A nanobody against adenosylcobinamide kinase

The target was adenosylcobinamide kinase from Clostridia, possibly a single domain of it: MKLYIGGAYQGQEELARQENPDGEIFERFHETIRGKVQKEGQEALAFAEMFCREHPEAVIVSDEVGSGVVPMAAEDRAFRETVGRVLCVIARNAEQVTRCVCGIGVRIK

The starting nanobody, numbered sequentially like the target, was: QVQLVESGGGLVQAGGSLRLSCAASGFISSIALMGWYRQAPGKEREFVAAITWSSGSTYYADSVKGRFTISRDNAKNTVYLQMNSLKPEDTAVYYCAVTVPSRRRPGDYEDYWGQGTQVTVSS

This is the structural model for those sequences.
């Protein structure tokens, strides 16, 4: 399993495709998690654990949600926190984690 | 089509217990997750508990931790919810849900829902 992360518009999707031309790539994973956010995030964590187990060779691409100003709406705060926790689950299962900054990938695992 | 049959709901006094069951049947290639949700009158449907099908890992809403236990029987495609120390606030329609891989979009998942079973906790 490989994980590519970065802020919005940092090029992580393009980099993942370039480095994994034959890979099974799951883009915008933070948006997949958005549909599973409840106040406590437990549903999303259950999904993430299941996903990692069912897709051991996946290339996962996600925005890093949670830098900058804390959102005022409670649901946006829950989403921000939930994505952070889900990405930690994925990163623990990944053999490689790359952070994309301005189109440049930096291996962090 | 995936079909979910819930059972075990009813009327119980506060402090009592109930056990819900939900069997999944029909055209199911595999189960990824099963879980329970509930909806009280005038409220949004809320997550209660889930179990990952292959690993058996369990997840609970904070409001039910320590009182409810989710379990599964993989051979029967069945999920259970043991509800102990029931409170009037637990009164709701309880829905079973199953998450399966999408046949139409590889790598995506689809949720199927039961009809619901009423749980009423009197004070």

All structures and binding outcomes here were computed, and none was measured.

Carrying T52N and S55K in CDR2, the first mutant was predicted to bind far worse than the starting template. T52 had rested against target M50, and S55 against target R53. The mutant could not be placed reliably, but a polar amide beside methionine and a positive charge beside arginine were both plausible liabilities.

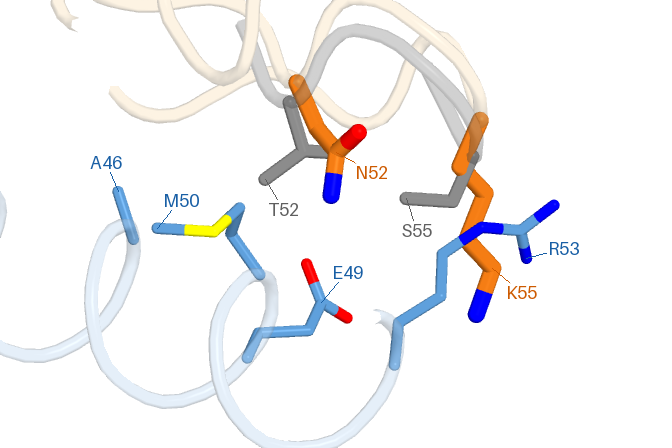
Binder T52N and S55K near target M50 and R53, with old side chains gray, new ones orange and target residues blue. Here and below, any dashes link polar atoms that lie close in one sampled model; the discussion ignores those that don't recur across predictions.

As a result of A32P, S55V, Y59F and Y109D, predicted affinity fell. In CDR2, F59 kept the tyrosine's contacts with target Q42, L45 and A46 but lacked the hydroxyl to bond with E49, while V55 left target R53. In CDR3, Y109 had lain against target F47, M50 and F51 and hydrogen-bonded to H55; aspartate retained only F47. The pose shifted, and P32's added contact with target E54 evidently did not compensate.

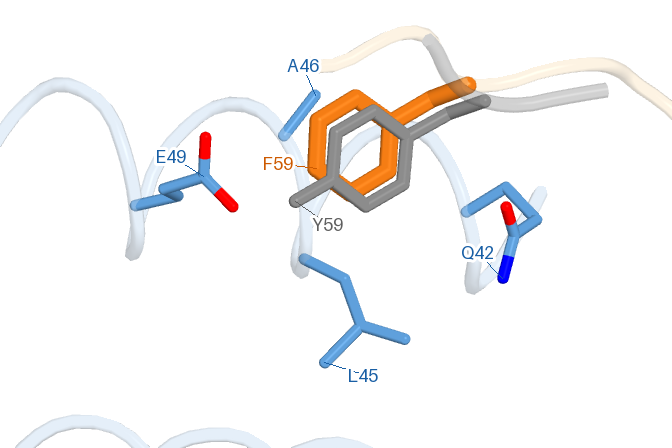
Binder Y59F with target Q42, L45, A46 and E49.

For L33Y with Y59R, the prediction was much poorer binding, with no dependable pose. L33 in CDR1 had fitted against target A46, F47 and M50. Tyrosine may have been too bulky there, and arginine was probably a poor replacement for the ring covering target L45 and A46.

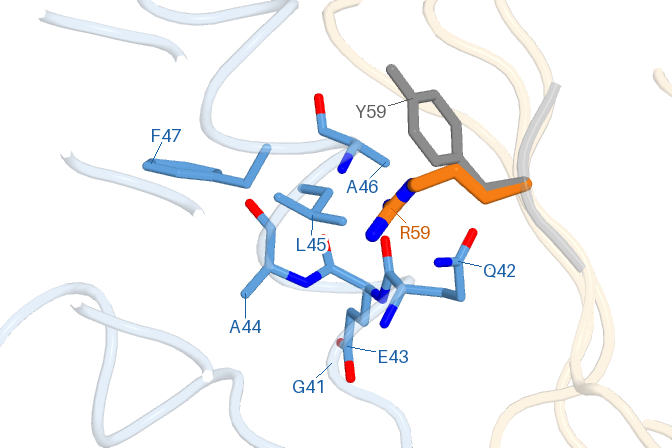
Binder Y59R, laid onto the template's pose, near target Q42, L45 and A46.

With L33F and D111E, the binder ranked far below the template in predicted binding. No credible complex emerged. D111 in CDR3 had only grazed target K36, and glutamate preserved its charge, so suspicion fell mainly on the rigid ring in the space leucine had occupied.

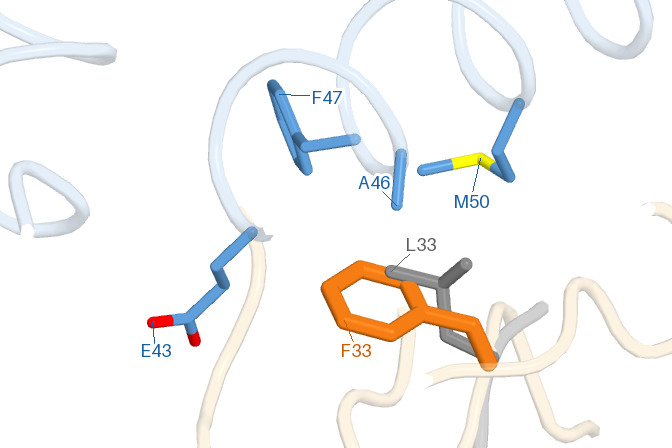
Binder L33F near target A46, F47 and M50.

The G107S and Y109N mutant was modelled as a looser binder. Asparagine kept target F47 but lost M50, F51 and the bond to H55, probably being too short and polar for that surface. G107 had skimmed target F26, F51 and H55; in the shifted pose, serine brushed T32 instead.

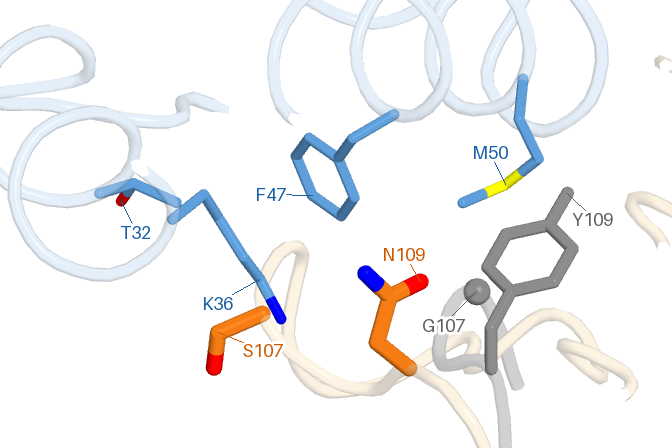
Binder Y109N and G107S with target T32, F47 and M50, the template laid onto the new pose.

The computed verdict on Y59G with Y109N was a severely impaired binder. No pose could be trusted. Both tyrosines were gone, removing the rings over target L45 and A46 and over target F47, M50 and F51, along with their hydrogen bonds.

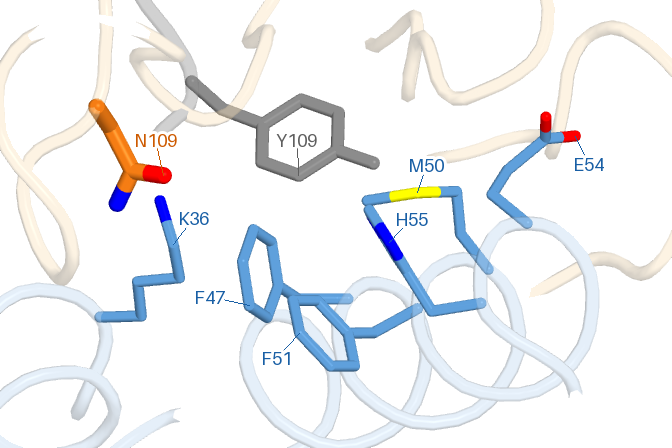
Binder Y109N, laid onto the template's pose, near target F47, M50, F51 and H55.

Carrying L33G, Y59K, G107A and Y109W, the binder was expected to bind far more weakly. It found no convincing placement. Glycine removed the side chain facing target A46, F47 and M50, and lysine put a charge near target L45. Amid these changes, tryptophan's fitness at binder position 109 could not be judged.

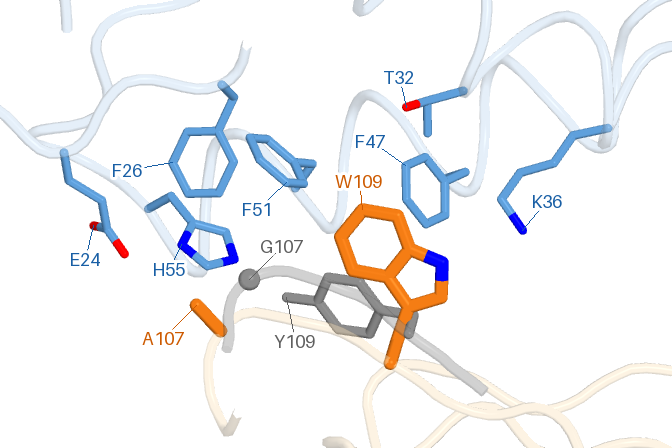
Binder Y109W and G107A, laid onto the template's pose, near target F26, F47, F51 and H55.

With T52I and V100R, predicted affinity rose, and this mutant became the template. Isoleucine kept threonine's contact with target M50 and also reached E49, plausibly because its larger nonpolar surface suited methionine and the carbon stem of glutamate. Position 100 in CDR3 had no lasting contact before or after, though an indirect contribution remained possible. The gain came even as binder S57 and Y59 lost their hydrogen bonds to target E49.

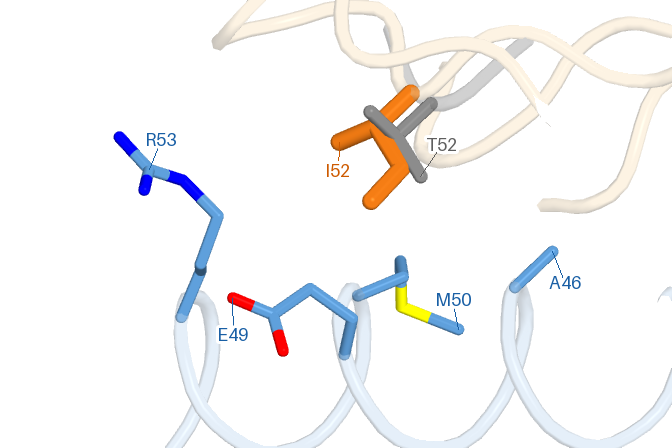
Binder T52I with target A46, E49, M50 and R53.

L33D, A50G, S54K and Y59T together gave much poorer predicted binding than the new template. The complex could not be modelled with confidence. Aspartate brought charge to the nonpolar target A46 and M50, and threonine offered less cover for target L45 and A46. Binder A50 had only brushed target A46, while binder S54 had lain near target R53, which might repel lysine.

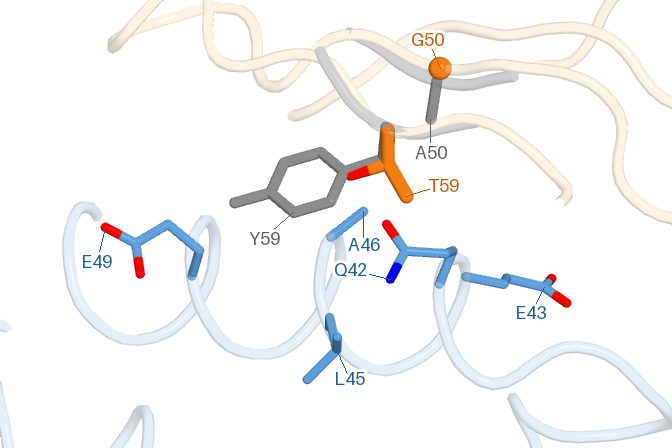
Binder Y59T and A50G, laid onto the template's pose, near target L45, A46 and E49.

With I31G, T99Y, R105I and D111E, the binder fell below the template in predicted binding. Y99 in CDR3 reached target F47 and M50, where threonine had made no lasting contact. G31 grazed target M50 and E54, and position 105 stayed clear. However, the pose shifted, E111 lost the salt bridge that D111 made to target K36 in this template, and binder Y109 lost its bond to target H55.

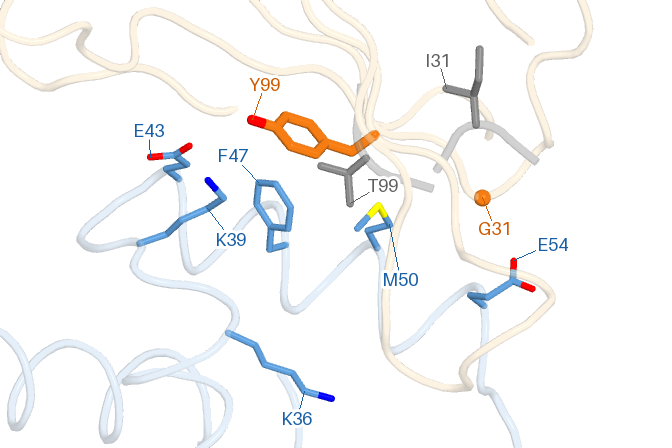
Binder T99Y and I31G with target F47, M50 and E54.

The W53G, R104S, D108S and D111I mutant was computed to be far looser. Of the replaced residues, only D111 had held the target, through K36; the new S108 merely brushed target E14. The binder moved, and its framework Y37 lost a hydrogen bond to target E43. The substituted positions' contacts explained little, and altered loop shape may have mattered.

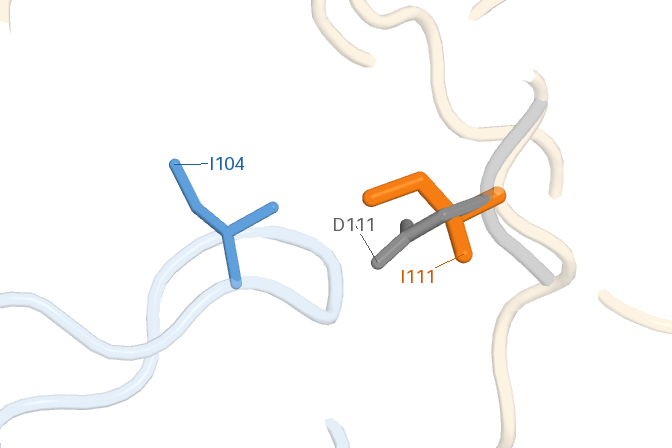
Binder D111I near target I104, the template laid onto the new pose.

T99A with Y109S was judged an impaired binder by the prediction. A99 only grazed target M50. S109 hydrogen-bonded to target K36 but gave up F47, M50, F51 and H55, suggesting that a small polar group could not replace the ring's broad contact.

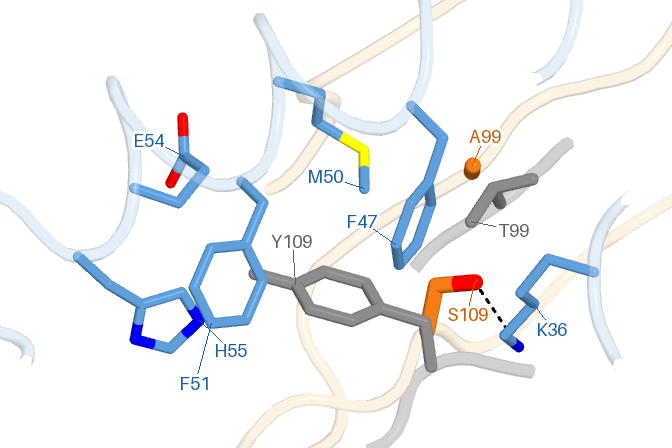
Binder Y109S and T99A with target K36, F47, M50, F51 and H55.

Carrying A32S, T99Y, R105I and D111I, the binder was predicted to bind better, and it became the template. S32 in CDR1 kept alanine's contact with target M50 and added a hydrogen bond to E54. Y99 lay against target M50 and bonded to E43. Neither isoleucine engaged the target, so the salt bridge to target K36 was lost. Binder Y109 left target F51 but bonded to E54, while framework E44 bonded to target Q38 and framework E46 formed a salt bridge with target K39. T99Y and R105I had also appeared in a weaker mutant, so the gain could be credited only to the combination.

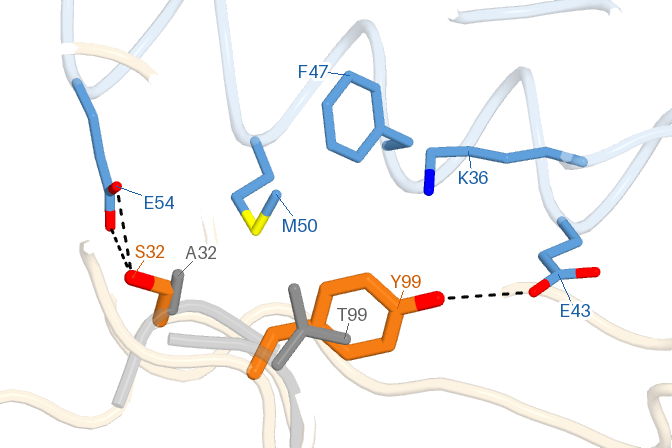
Binder T99Y and A32S with target E43, M50 and E54.

As a result of Y59M and Y109L, much of the predicted affinity was lost. No reliable pose remained. Both replacements were hydrophobic, which suggested that nonpolar character alone was insufficient. Neither had a flat ring, and leucine could not reproduce Y109's hydrogen bonds to target E54 and H55.

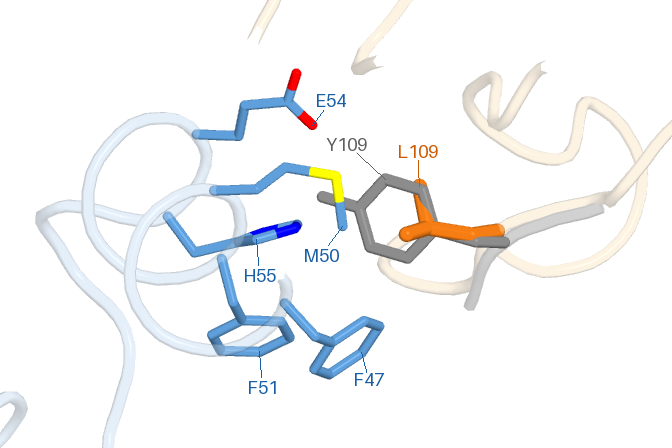
Binder Y109L, laid onto the template's pose, near target F47, M50, E54 and H55.

For Y59V with G107H, the prediction was much poorer binding. Valine touched target Q42 and A46 but no longer L45. Histidine met target F26 and bonded to E24, where glycine had made only glancing contacts. The framework meanwhile lost its bonds to target Q38, K39 and E40, which may have outweighed those additions.

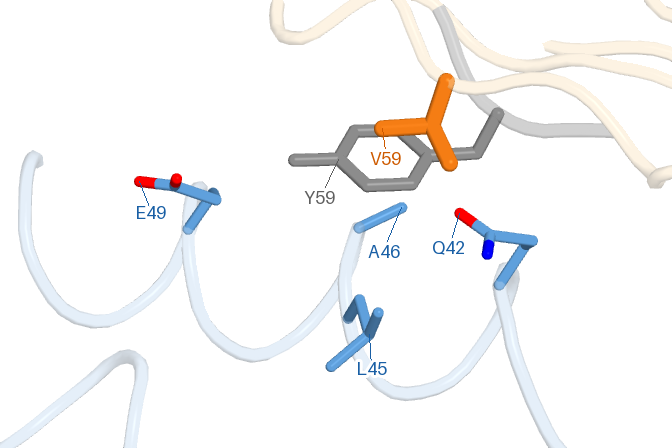
Binder Y59V with target Q42, L45 and A46.

With I52P and Y59H, the binder ranked far below the template in modelled binding. Proline kept target M50 but lost E49, and the smaller, more polar histidine ring kept target A46 but lost L45. The pose shifted and the same framework bonds disappeared, suggesting that CDR2 packing helped to seat the rest of the binder.

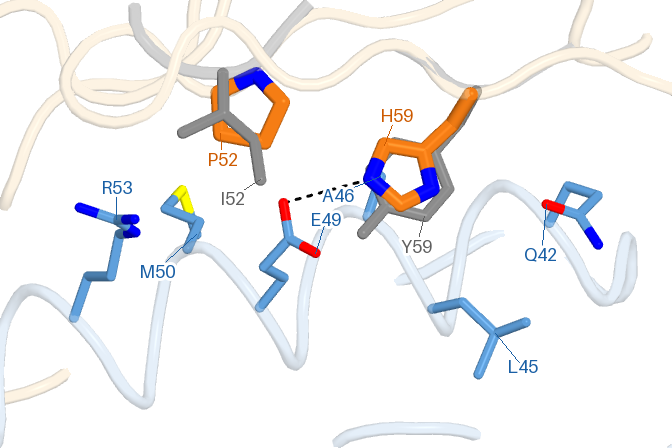
Binder Y59H and I52P with target L45, A46, E49 and M50.

The S32F and S55Q mutant was predicted to be far looser. F32 lay against target M50 and E54 but could not make serine's hydrogen bond, and Q55 still touched target R53. The framework's bonds to target Q38, K39 and E40 were again lost, perhaps because larger side chains disturbed the fit.

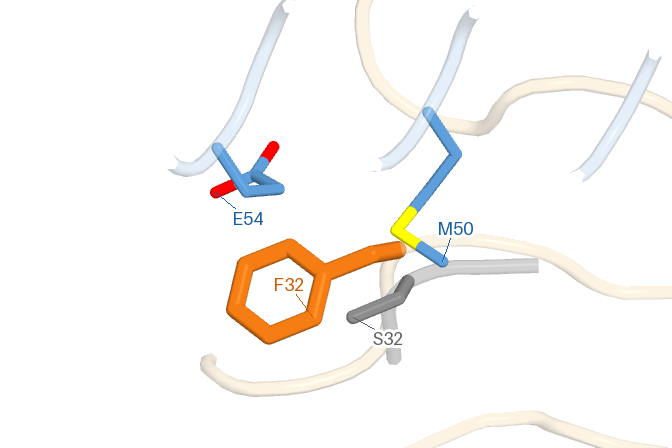
Binder S32F with target M50 and E54.

The computed verdict on Y59T, Y99F, G107A and Y109E was a severely impaired binder. No placement was dependable. Phenylalanine lacked the hydroxyl that had bonded to target E43, threonine removed the ring over target L45, and glutamate brought negative charge toward target E54. Their effects could not be separated from each other or from the added methyl at binder position 107.

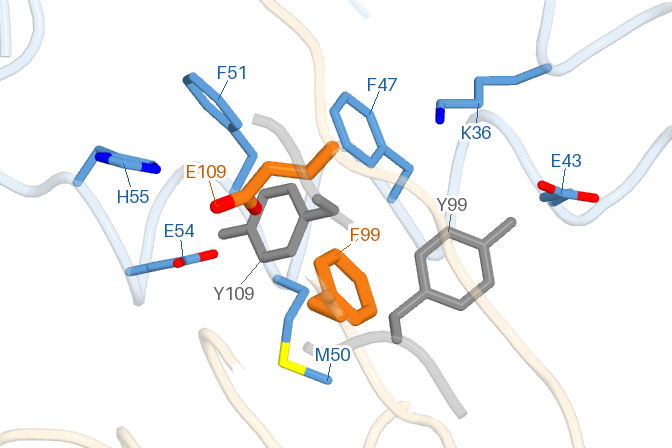
Binder Y109E and Y99F near target E43, F47, M50 and E54.

Carrying S55K and Y99E, the binder was expected to bind far worse. It lacked a credible pose. Each substitution would have faced a like charge, lysine near target R53 and glutamate near target E43, and the ring against target M50 was gone.

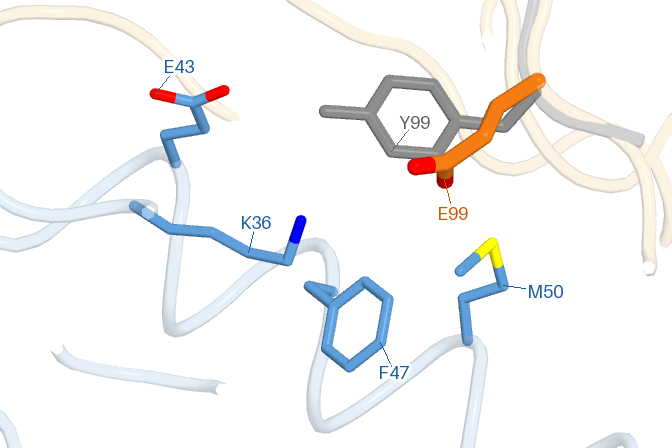
Binder Y99E, laid onto the template's pose, near target E43 and M50.

The best design carried A32S, T52I, T99Y, V100R, R105I and D111I. It had a confidently modelled interface and was predicted to bind far better than the starting nanobody.

Its sequence was: QVQLVESGGGLVQAGGSLRLSCAASGFISSISLMGWYRQAPGKEREFVAAIIWSSGSTYYADSVKGRFTISRDNAKNTVYLQMNSLKPEDTAVYYCAVYRPSRRIPGDYEIYWGQGTQVTVSS

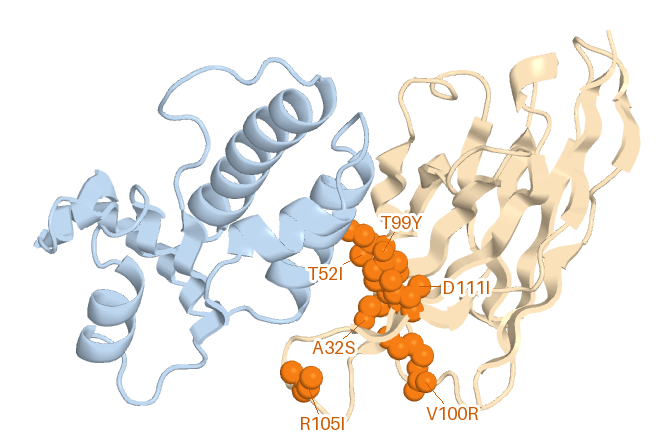
The final complex, with the target pale blue, the binder pale orange and side chains differing from the start as orange spheres.

The predictions favored a binder that covered the target's helical face at L45, A46, F47 and M50 with nonpolar side chains and made hydrogen bonds around its rim. On the binder, this meant leucine at 33, isoleucine at 52 and tyrosines at 59 and 109. Every mutant that replaced L33, Y59 or Y109 fared worse, although none changed one of them alone. Serine at 32 and tyrosine at 99 together combined packing against target M50 with bonds to target E54 and E43, and small serines at 54 and 55 met target R53.

The favored pose also used the framework: binder Y37 and F47 against target E43, and binder E44, R45, E46 and D62 along the target's Q38 to E40 loop. The hydrogen bonds to target E49 and the salt bridge to target K36 appeared dispensable. The predictions argued against aromatic bulk, glycine or charge at binder position 33, larger side chains at 55, exchanging the interface tyrosines, and placing like charges beside target R53, E43 or E54.